An arginine on one of the helices of MqsR, a bacterial motility and quorum-sensing regulator, was the most distinctive residue of this site, and the starting antibody Fv met it with both chains. The site also took in neighbouring strands and loops.

Target: MTEKRKPTYDIDAVKAVFSTVEKLNVTGSALRGAASLGFGRNEIVATIQTIERRHFYKSMTSFADHRVWQDVYHVPSEQGALYVKFTADAVTEFLLLSFKEKGDD

Starting Fv: VH: EVKLQESGGGLVQPGGSMKLSCVASGFTFSDFDMSWVRQSPEKGLEWVAEIQLGGKNPATHYAESVKGKFIISRDDSKSRLYLQMNSLRAEDTGIYYCVLEFFNGGFFDYWGQGTSVTVSS VL: DIQLTQSPAFMAASPGEKVTITCSVSSSVKYNSIHWYQQKSETSPKPWIYGTSKLVSGVPVRFSGSGSGTSYSLTISSMEAEDAATYYCQQGFDGLPTFGGGTKLEIK

The predicted pose of the binder on its target:
């Protein structure tokens, strides 16, 4: 697993893809995390639109494929700081992998 | 190097309880969702429970077959994952694996060696 | 829950033969994303193929994955003795994770 302090994906491109509920591509894991905070798809989309470059935390690869990067943002919200993670997807351009409360670190 | 090591398995009578532990190293444990997956000859591989990263109240989810009986938990300060198993029955027999979810999309990137649980009279 | 049905349950292949293992899904998975694991006797499952067609690092290139909708497959272009193992398919993007029943592949 490799990490870097530089975004892999253009956040403005990500926000453009995730601009409406109909365009939100999200895994079951991310939906479960959001639901635990009382967030539905509308709240997820709204929160993603507030992301700025300064919220970037890290980009990281997996052990399964060192060429596939995931970008993590720590995003302020009414429910506290959020852990928001996404990756490139061949079908939908981007896929939201995590939307949950940020840990204490 | 990522390492996941399960312990706490063994023989237990029906109706009994057992607590499994998994020690993690080689990565920042608190940044990852973790799961337990079990394996038996009759049912093959079966996802059991997940605990997501988070602060004091990380989200947890369970397979219907174990809901109300099993409790997944984590101690991020010790890099440990736990599974408290109660009201055990013969169908809970199997090898229990501690697994890492890097993609958070239900792909299990790294598996421990497993710990054997046998529920028998 | 999404059910995954693997076929065949058992097979044997000679060195050099092409092997195909099928995973049928009870309903279309949203992102065409089926994962595969290889398991040898007395060891834990190893990640093998993810996202239907992407090989895990270190997996030999004779392996491939494909599929869409409700039908997915793992293919070995030329069987080798070391490929004898049980293979499991899995989905995890659509609700809670579920696994196929496994395909035990033996060398002749």
């Amino acid at each position: 697993m490799t990490e870097k302090r530089k975004p892999t994906y253009d956040i403005d491109a990500v926000k453009a893809v995730f601009s409406t509920v109909e365009k939100l591509n999200v895994t079951g894991s991310a939906l479960r995390g959001a639901a635990s905070l009382g967030f539905g798809r509308n709240e997820i989309v709204a929160t993603i639109q507030t992301i700025e470059r300064r919220h970037f935390y890290k980009s990281m690869t997996s052990f399964a494929d060192h060429r596939v990067w995931q970008d993590v943002y720590h995003v302020p919200s009414e429910q506290g700081a959020l852990y928001v993670k996404f990756t490139a997807d061949a079908v939908t351009e981007f896929l939201l992998l995590s939307f949950k409360e940020k840990g204490d670190d | 190097e990522v390492k996941l090591q399960e312990s706490g398995g063994g023989l237990v009578q029906p109706g009994g309880s057992m607590k499994l532990s998994c020690v993690a190293s080689g990565f920042t444990f608190s940044d990852f969702d973790m799961s337990w997956v079990r394996q038996s000859p009759e049912k093959g591989l079966e996802w059991v429970a997940e605990i997501q990263l988070g602060g004091k109240n990380p989200a947890t989810h369970y397979a219907e077959s174990v809901k109300g009986k099993f409790i997944i938990s984590r101690d991020d300060s010790k890099s440990r994952l736990y599974l408290q198993m109660n009201s055990l029955r013969a169908e809970d027999t199997g090898i229990y694996y501690c697994v890492l979810e890097f993609f958070n999309g239900g792909f299990f990137d790294y598996w421990g060696q497993g710990t054997s649980v046998t529920v028998s009279s | 829950d999404i059910q995954l049905t693997q076929s065949p349950a058992f097979m044997a292949a000679s060195p050099g033969e092409k092997v195909t293992i099928t995973c049928s899904v009870s309903s279309s998975v949203k992102y065409n994303s089926i994962h595969w694991y290889q398991q040898k006797s007395e060891t834990s499952p190893k990640p093998w193929i993810y996202g239907t067609s992407k090989l895990v690092s270190g997996v030999p290139v004779r392996f491939s994955g494909s599929g869409s909708g409700t039908s997915y497959s793992l293919t070995i272009s030329s069987m080798e003795a070391e490929d004898a193992a049980t293979y499991y398919c899995q989905q995890g993007f659509d609700g809670l994770p579920t696994f196929g029943g496994g395909t035990k592949l033996e060398i002749k």

Numbering runs sequentially along each chain, and residues without a heavy-chain or light-chain label belong to MqsR. All structures, and every verdict on binding, came from computation rather than measurement. Each round edited the best design so far, called the template.

Round 1, heavy-chain L53I in CDR-H2, made no appreciable predicted difference. Isoleucine lay against Tyr83 and Lys100 just as leucine had, suggesting that either branched hydrocarbon suited this spot. The template kept leucine.

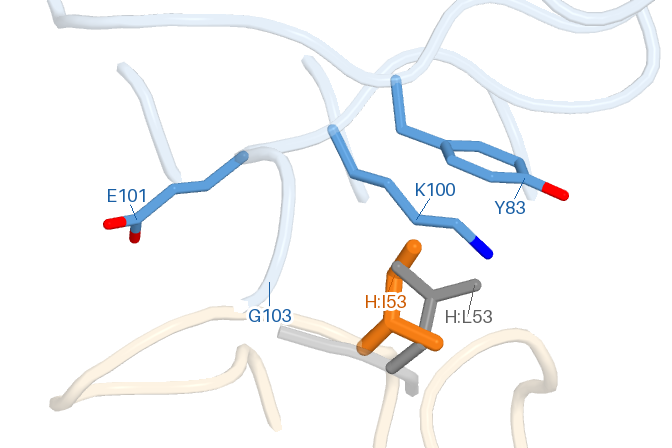
Heavy-chain L53I near Tyr83 and Lys100, with the old side chain gray, the new one orange and target residues blue. Here and below, any dashes link polar atoms that lie close in one sampled model; the text follows the consensus of the predictions, so the two can differ.

Round 2 combined heavy-chain Q52F and F102E for a predicted gain. In CDR-H2, the glutamine had hydrogen-bonded to the Ser29 backbone and touched Lys100, whereas phenylalanine rested against Arg32, Gly33 and Lys100. In CDR-H3, glutamate gave up the old ring's contacts with Met1, Met60 and Thr61 but hydrogen-bonded to Gln70 and the Phe63 backbone. Neither edit could be credited alone, and both entered the template.

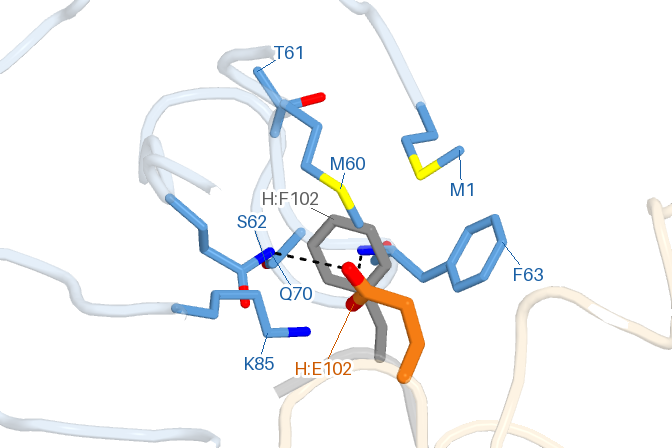
Heavy-chain F102E among Met1, Met60, Ser62, Phe63 and Gln70.

In round 3, heavy-chain F52Y was expected to hurt badly. The complex could not be modelled reliably, so there were no new contacts to compare. Perhaps the added hydroxyl did not fit where the ring approached Arg32 and Gly33. Phenylalanine stayed.

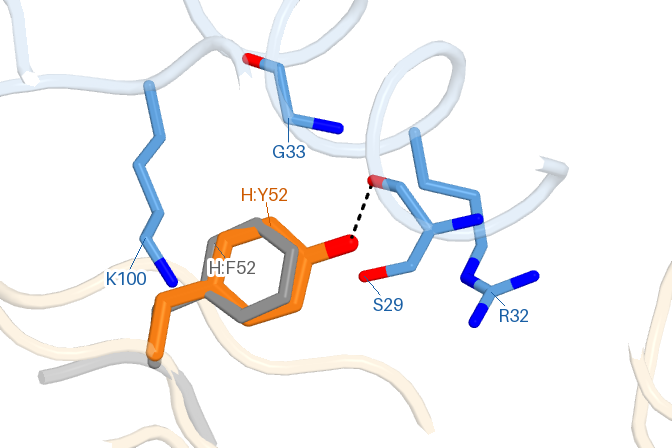
Heavy-chain F52Y beside Ser29, Arg32, Gly33 and Lys100.

Round 4, light-chain P97V, left predicted binding essentially unchanged. Neither residue at this CDR-L3 position touched the target consistently, and proline was retained.

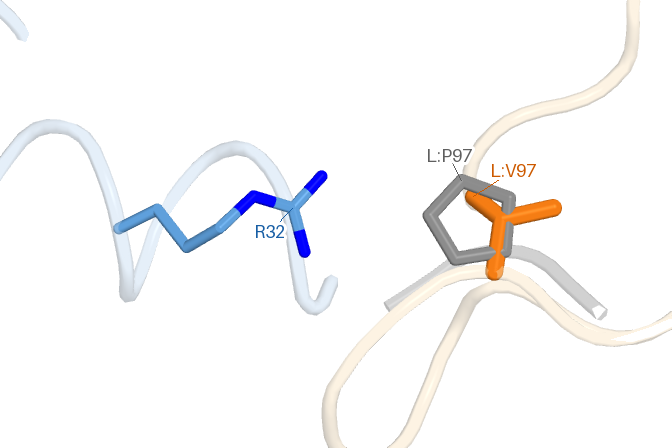
Light-chain P97V near Arg32.

Round 5 paired heavy-chain D33N with light-chain P97Y and gave a poorer predicted binder. The CDR-H1 aspartate's salt bridge to Lys100 became neutral hydrogen bonds to Ser29 and Lys100, while the tyrosine added a hydrogen bond to Arg32. Losing the charge pair was a plausible cause, though the tyrosine could have contributed. Both were dropped.

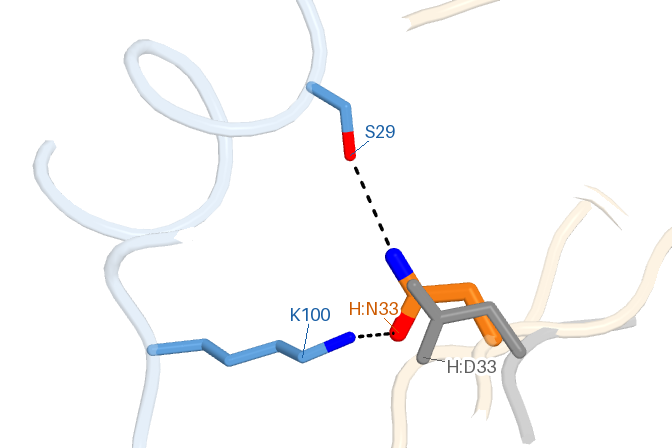
Heavy-chain D33N beside Ser29 and Lys100.

Light-chain F93L, in round 6, was expected to help. This CDR-L3 position kept its backbone-to-backbone hydrogen bond with Gly28 and its contact with Thr27, but no longer reached Val26 or Leu95. The ring was apparently dispensable, although lost contacts alone did not explain a gain. Leucine joined the template.

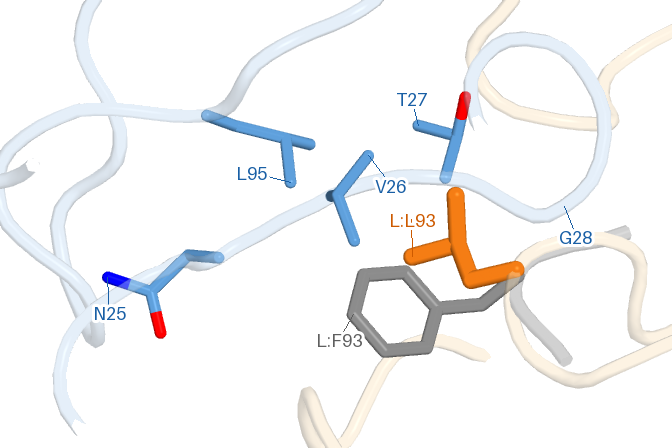
Light-chain F93L beside Val26, Thr27, Gly28 and Leu95.

Round 7, heavy-chain N104L, was predicted to destabilize the complex. The CDR-H3 asparagine had hydrogen-bonded to Lys85 and Ser98 and, through its backbone, to Thr27. Leucine kept only the contact with Leu97, probably because a hydrocarbon could not serve those polar partners. It was discarded.

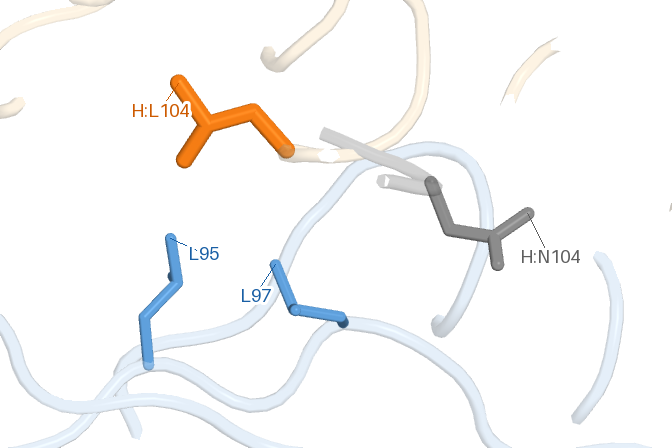
Heavy-chain N104L near Leu95 and Leu97, with the old binder laid onto the new pose.

Round 8 brought heavy-chain D33N together with heavy-chain G55A, for a large predicted loss. Asparagine again replaced the Lys100 salt bridge with hydrogen bonds, while alanine in CDR-H2 only grazed Glu101 and Asp104. Heavy-chain Glu102 also lost its bond to Gln70. Two losses involving D33N cast suspicion on removing that charge, but the edit was never isolated. The template stood.

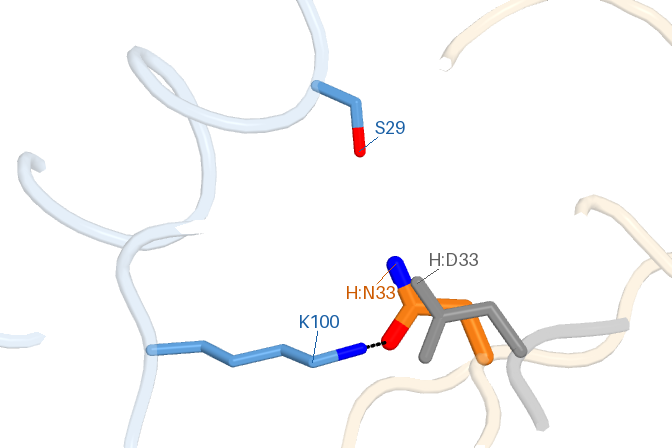
Heavy-chain D33N with Ser29 and Lys100.

With light-chain G95R in round 9, the Fv was expected to be a weaker binder. The CDR-L3 backbone still hydrogen-bonded to Arg32, and light-chain Asp94 even gained a salt bridge to Arg41, so the contacts did not explain the result. The loop may have favored glycine's flexibility, and glycine was kept.

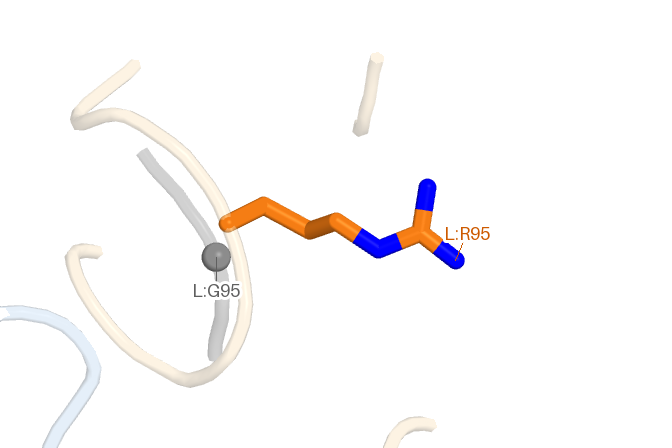
Light-chain G95R, with no target residue close enough to draw.

Round 10, heavy-chain N104D, came out as a predicted loss. Aspartate formed a salt bridge with Lys85 and kept the Ser98 hydrogen bond, but lost the Thr27 bond and the Leu97 contact. Together with round 7, this suggested that a neutral amide best suited these mixed polar and hydrophobic surroundings. Asparagine remained.

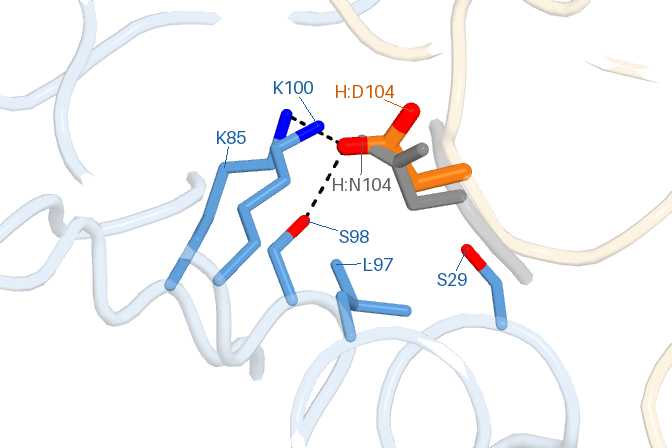
Heavy-chain N104D among Lys85, Leu97 and Ser98.

In round 11, heavy-chain F32L plus light-chain L93G was predicted to be roughly neutral. The CDR-H1 leucine kept Phe63 but let go of Met1, and the glycine lost Thr27 while preserving the backbone bond to Gly28. Unless the edits offset each other, neither side chain contributed much. Neither was adopted.

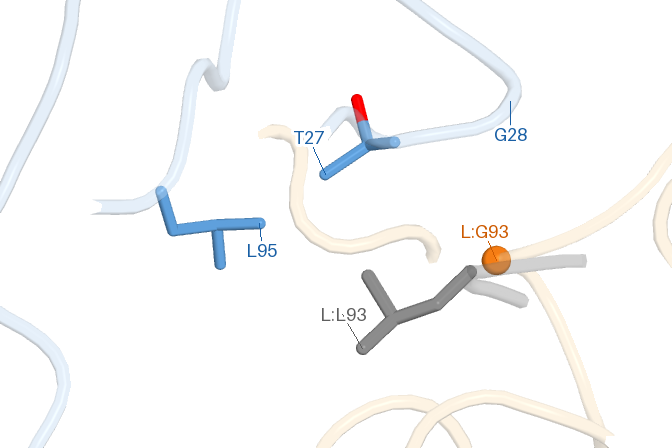
Light-chain L93G beside Thr27, Gly28 and Leu95.

Round 12, heavy-chain F103N, was expected neither to help nor to hurt. The CDR-H3 ring had touched Ser62, Gln70, Thr87 and Leu97, whereas asparagine merely brushed Lys85 and Leu97. New contacts from heavy-chain Phe32 to Met60 and heavy-chain Glu102 to Ser62 may have compensated. The template kept phenylalanine.

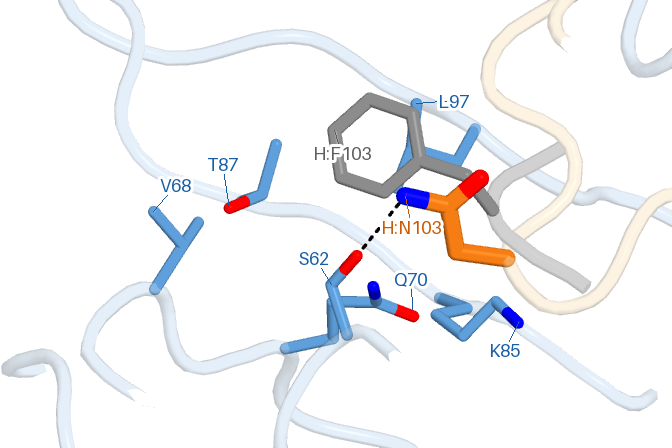
Heavy-chain F103N near Ser62, Gln70, Lys85, Thr87 and Leu97.

Round 13, heavy-chain G105P, was predicted to stabilize the complex greatly. Glycine had only skimmed Thr27 and Leu97, but proline sat against Leu97 and the pose shifted. Heavy-chain Phe103 gained Met1, Thr61 and a backbone hydrogen bond to Gln70, while several heavy-chain contacts with Phe63 disappeared. Proline restricts the backbone, so it plausibly held CDR-H3 in a better-fitting shape. This became the template.

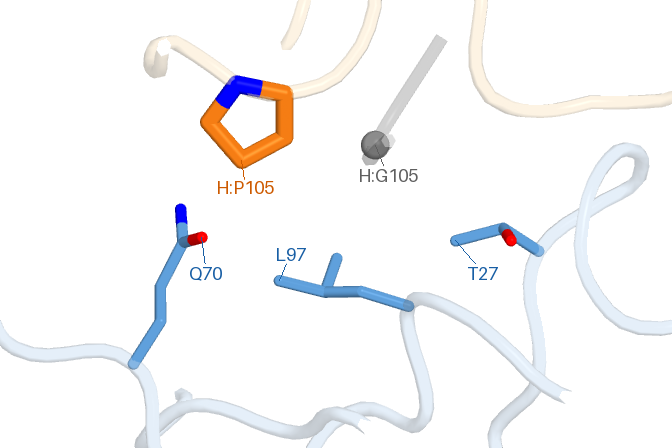
Heavy-chain G105P near Thr27, Gln70 and Leu97.

Heavy-chain F32M, in round 14, had little predicted effect. Methionine lost the ring's Met1 contact and found no lasting replacement, which, like round 11, suggested a peripheral position. It was not carried forward.

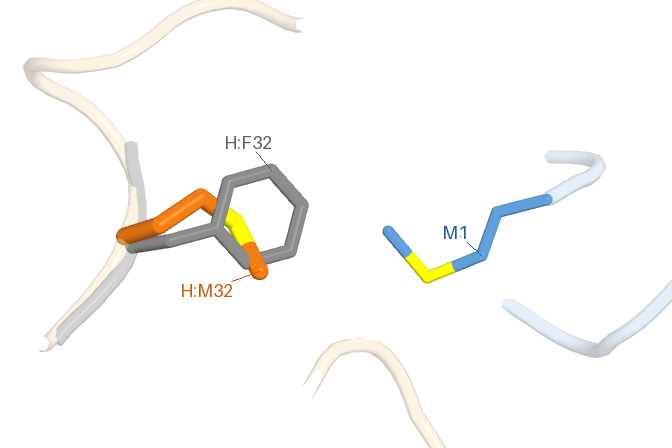
Heavy-chain F32M near Met1.

Round 15 tried heavy-chain F103N on the proline-bearing template and gave a much poorer predicted binder. The ring now lay among Met1, Met60, Thr61, Ser62, Val68 and Gln70. Asparagine added hydrogen bonds to Gln70 and the Val68 backbone but abandoned both methionines. The contrast with round 12 suggested that the ring became important once the shifted pose seated it in this partly hydrophobic patch. It stayed.

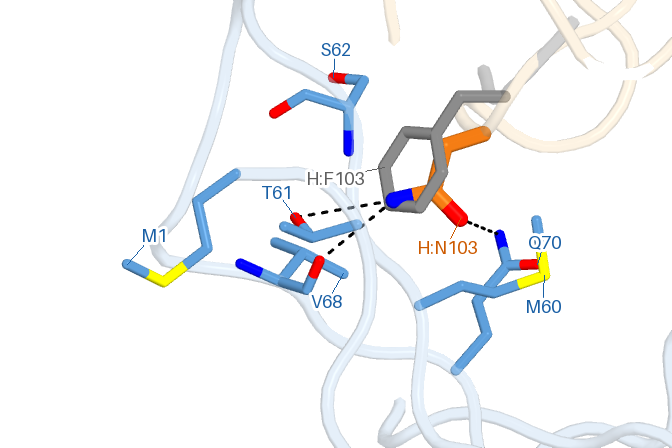
Heavy-chain F103N among Met1, Met60, Thr61, Ser62, Val68 and Gln70.

In round 16, heavy-chain F52K was expected to make a far weaker binder. Lysine hydrogen-bonded to Ser29 but gave up the ring's contacts with Gly33 and Lys100 and brought a positive charge close to Arg32. The pose moved, and heavy-chain Glu102 and Phe103 lost Met1. Repulsion probably contributed, and with tyrosine also faring badly, the spot seemed to prefer a wholly nonpolar ring. The edit was rejected.

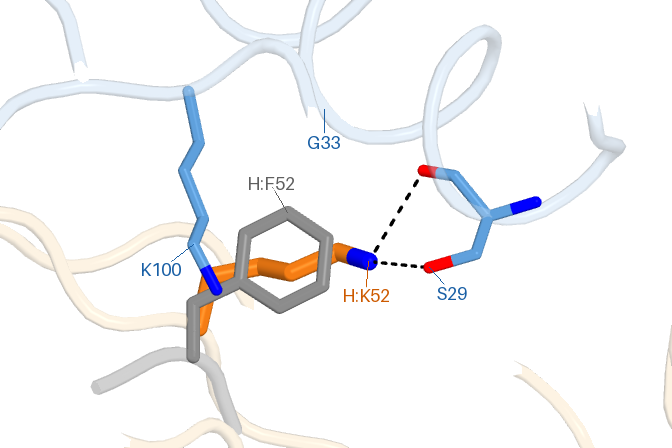
Heavy-chain F52K beside Ser29, Gly33 and Lys100.

Round 17, heavy-chain G54H, was expected to hurt. Both residues at this CDR-H2 position made only glancing contact around Lys102 and Gly103, so the interface offered no clear explanation. Glycine may have suited the loop's turn, and it was retained.

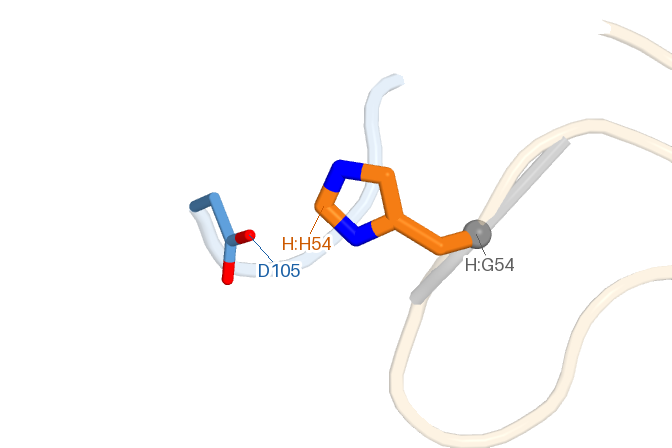
Heavy-chain G54H near Asp105.

The best design overall came from round 13. It carried heavy-chain Q52F, F102E and G105P with light-chain F93L, and was a far better predicted binder than the start, with a confidently modelled interface.

Final Fv: VH: EVKLQESGGGLVQPGGSMKLSCVASGFTFSDFDMSWVRQSPEKGLEWVAEIFLGGKNPATHYAESVKGKFIISRDDSKSRLYLQMNSLRAEDTGIYYCVLEEFNPGFFDYWGQGTSVTVSS VL: DIQLTQSPAFMAASPGEKVTITCSVSSSVKYNSIHWYQQKSETSPKPWIYGTSKLVSGVPVRFSGSGSGTSYSLTISSMEAEDAATYYCQQGLDGLPTFGGGTKLEIK

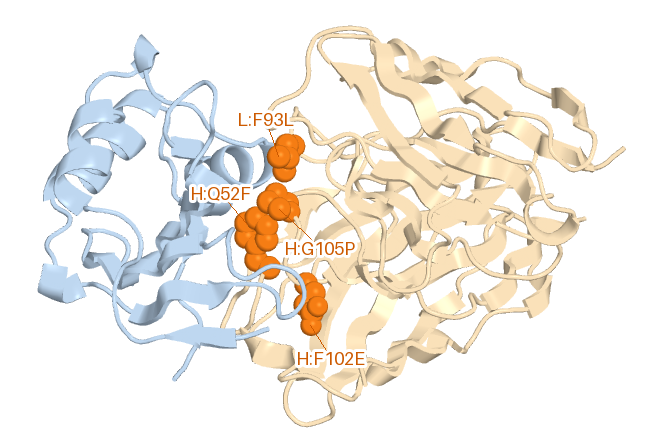
The whole final complex, with the target pale blue, the binder pale orange and side chains that differ from the start as orange spheres.

The predictions favored acidic partners for the site's exposed positive charges: heavy-chain Glu50, never varied, for Arg32, and heavy-chain Asp33 for Lys100. Beside them, they favored phenylalanine at heavy-chain 52, against Gly33 and Lys100, and accepted leucine or isoleucine at heavy-chain 53. In CDR-H3 they favored proline at 105 against Leu97 and, with it, phenylalanine at 103 in the patch around Met1, Met60 and Val68. Asparagine beat both alternatives at heavy-chain 104, though those tests preceded the pose shift. Light-chain CDR-L3 held Gly28 and Arg32 through backbone hydrogen bonds, with leucine preferred to phenylalanine at its position 93.

The edits to avoid, on these predictions, were tyrosine or lysine at heavy-chain 52, asparagine at heavy-chain 103 once the proline was present, bulky replacements for heavy-chain Gly54 or light-chain Gly95, and probably any loss of charge at heavy-chain 33.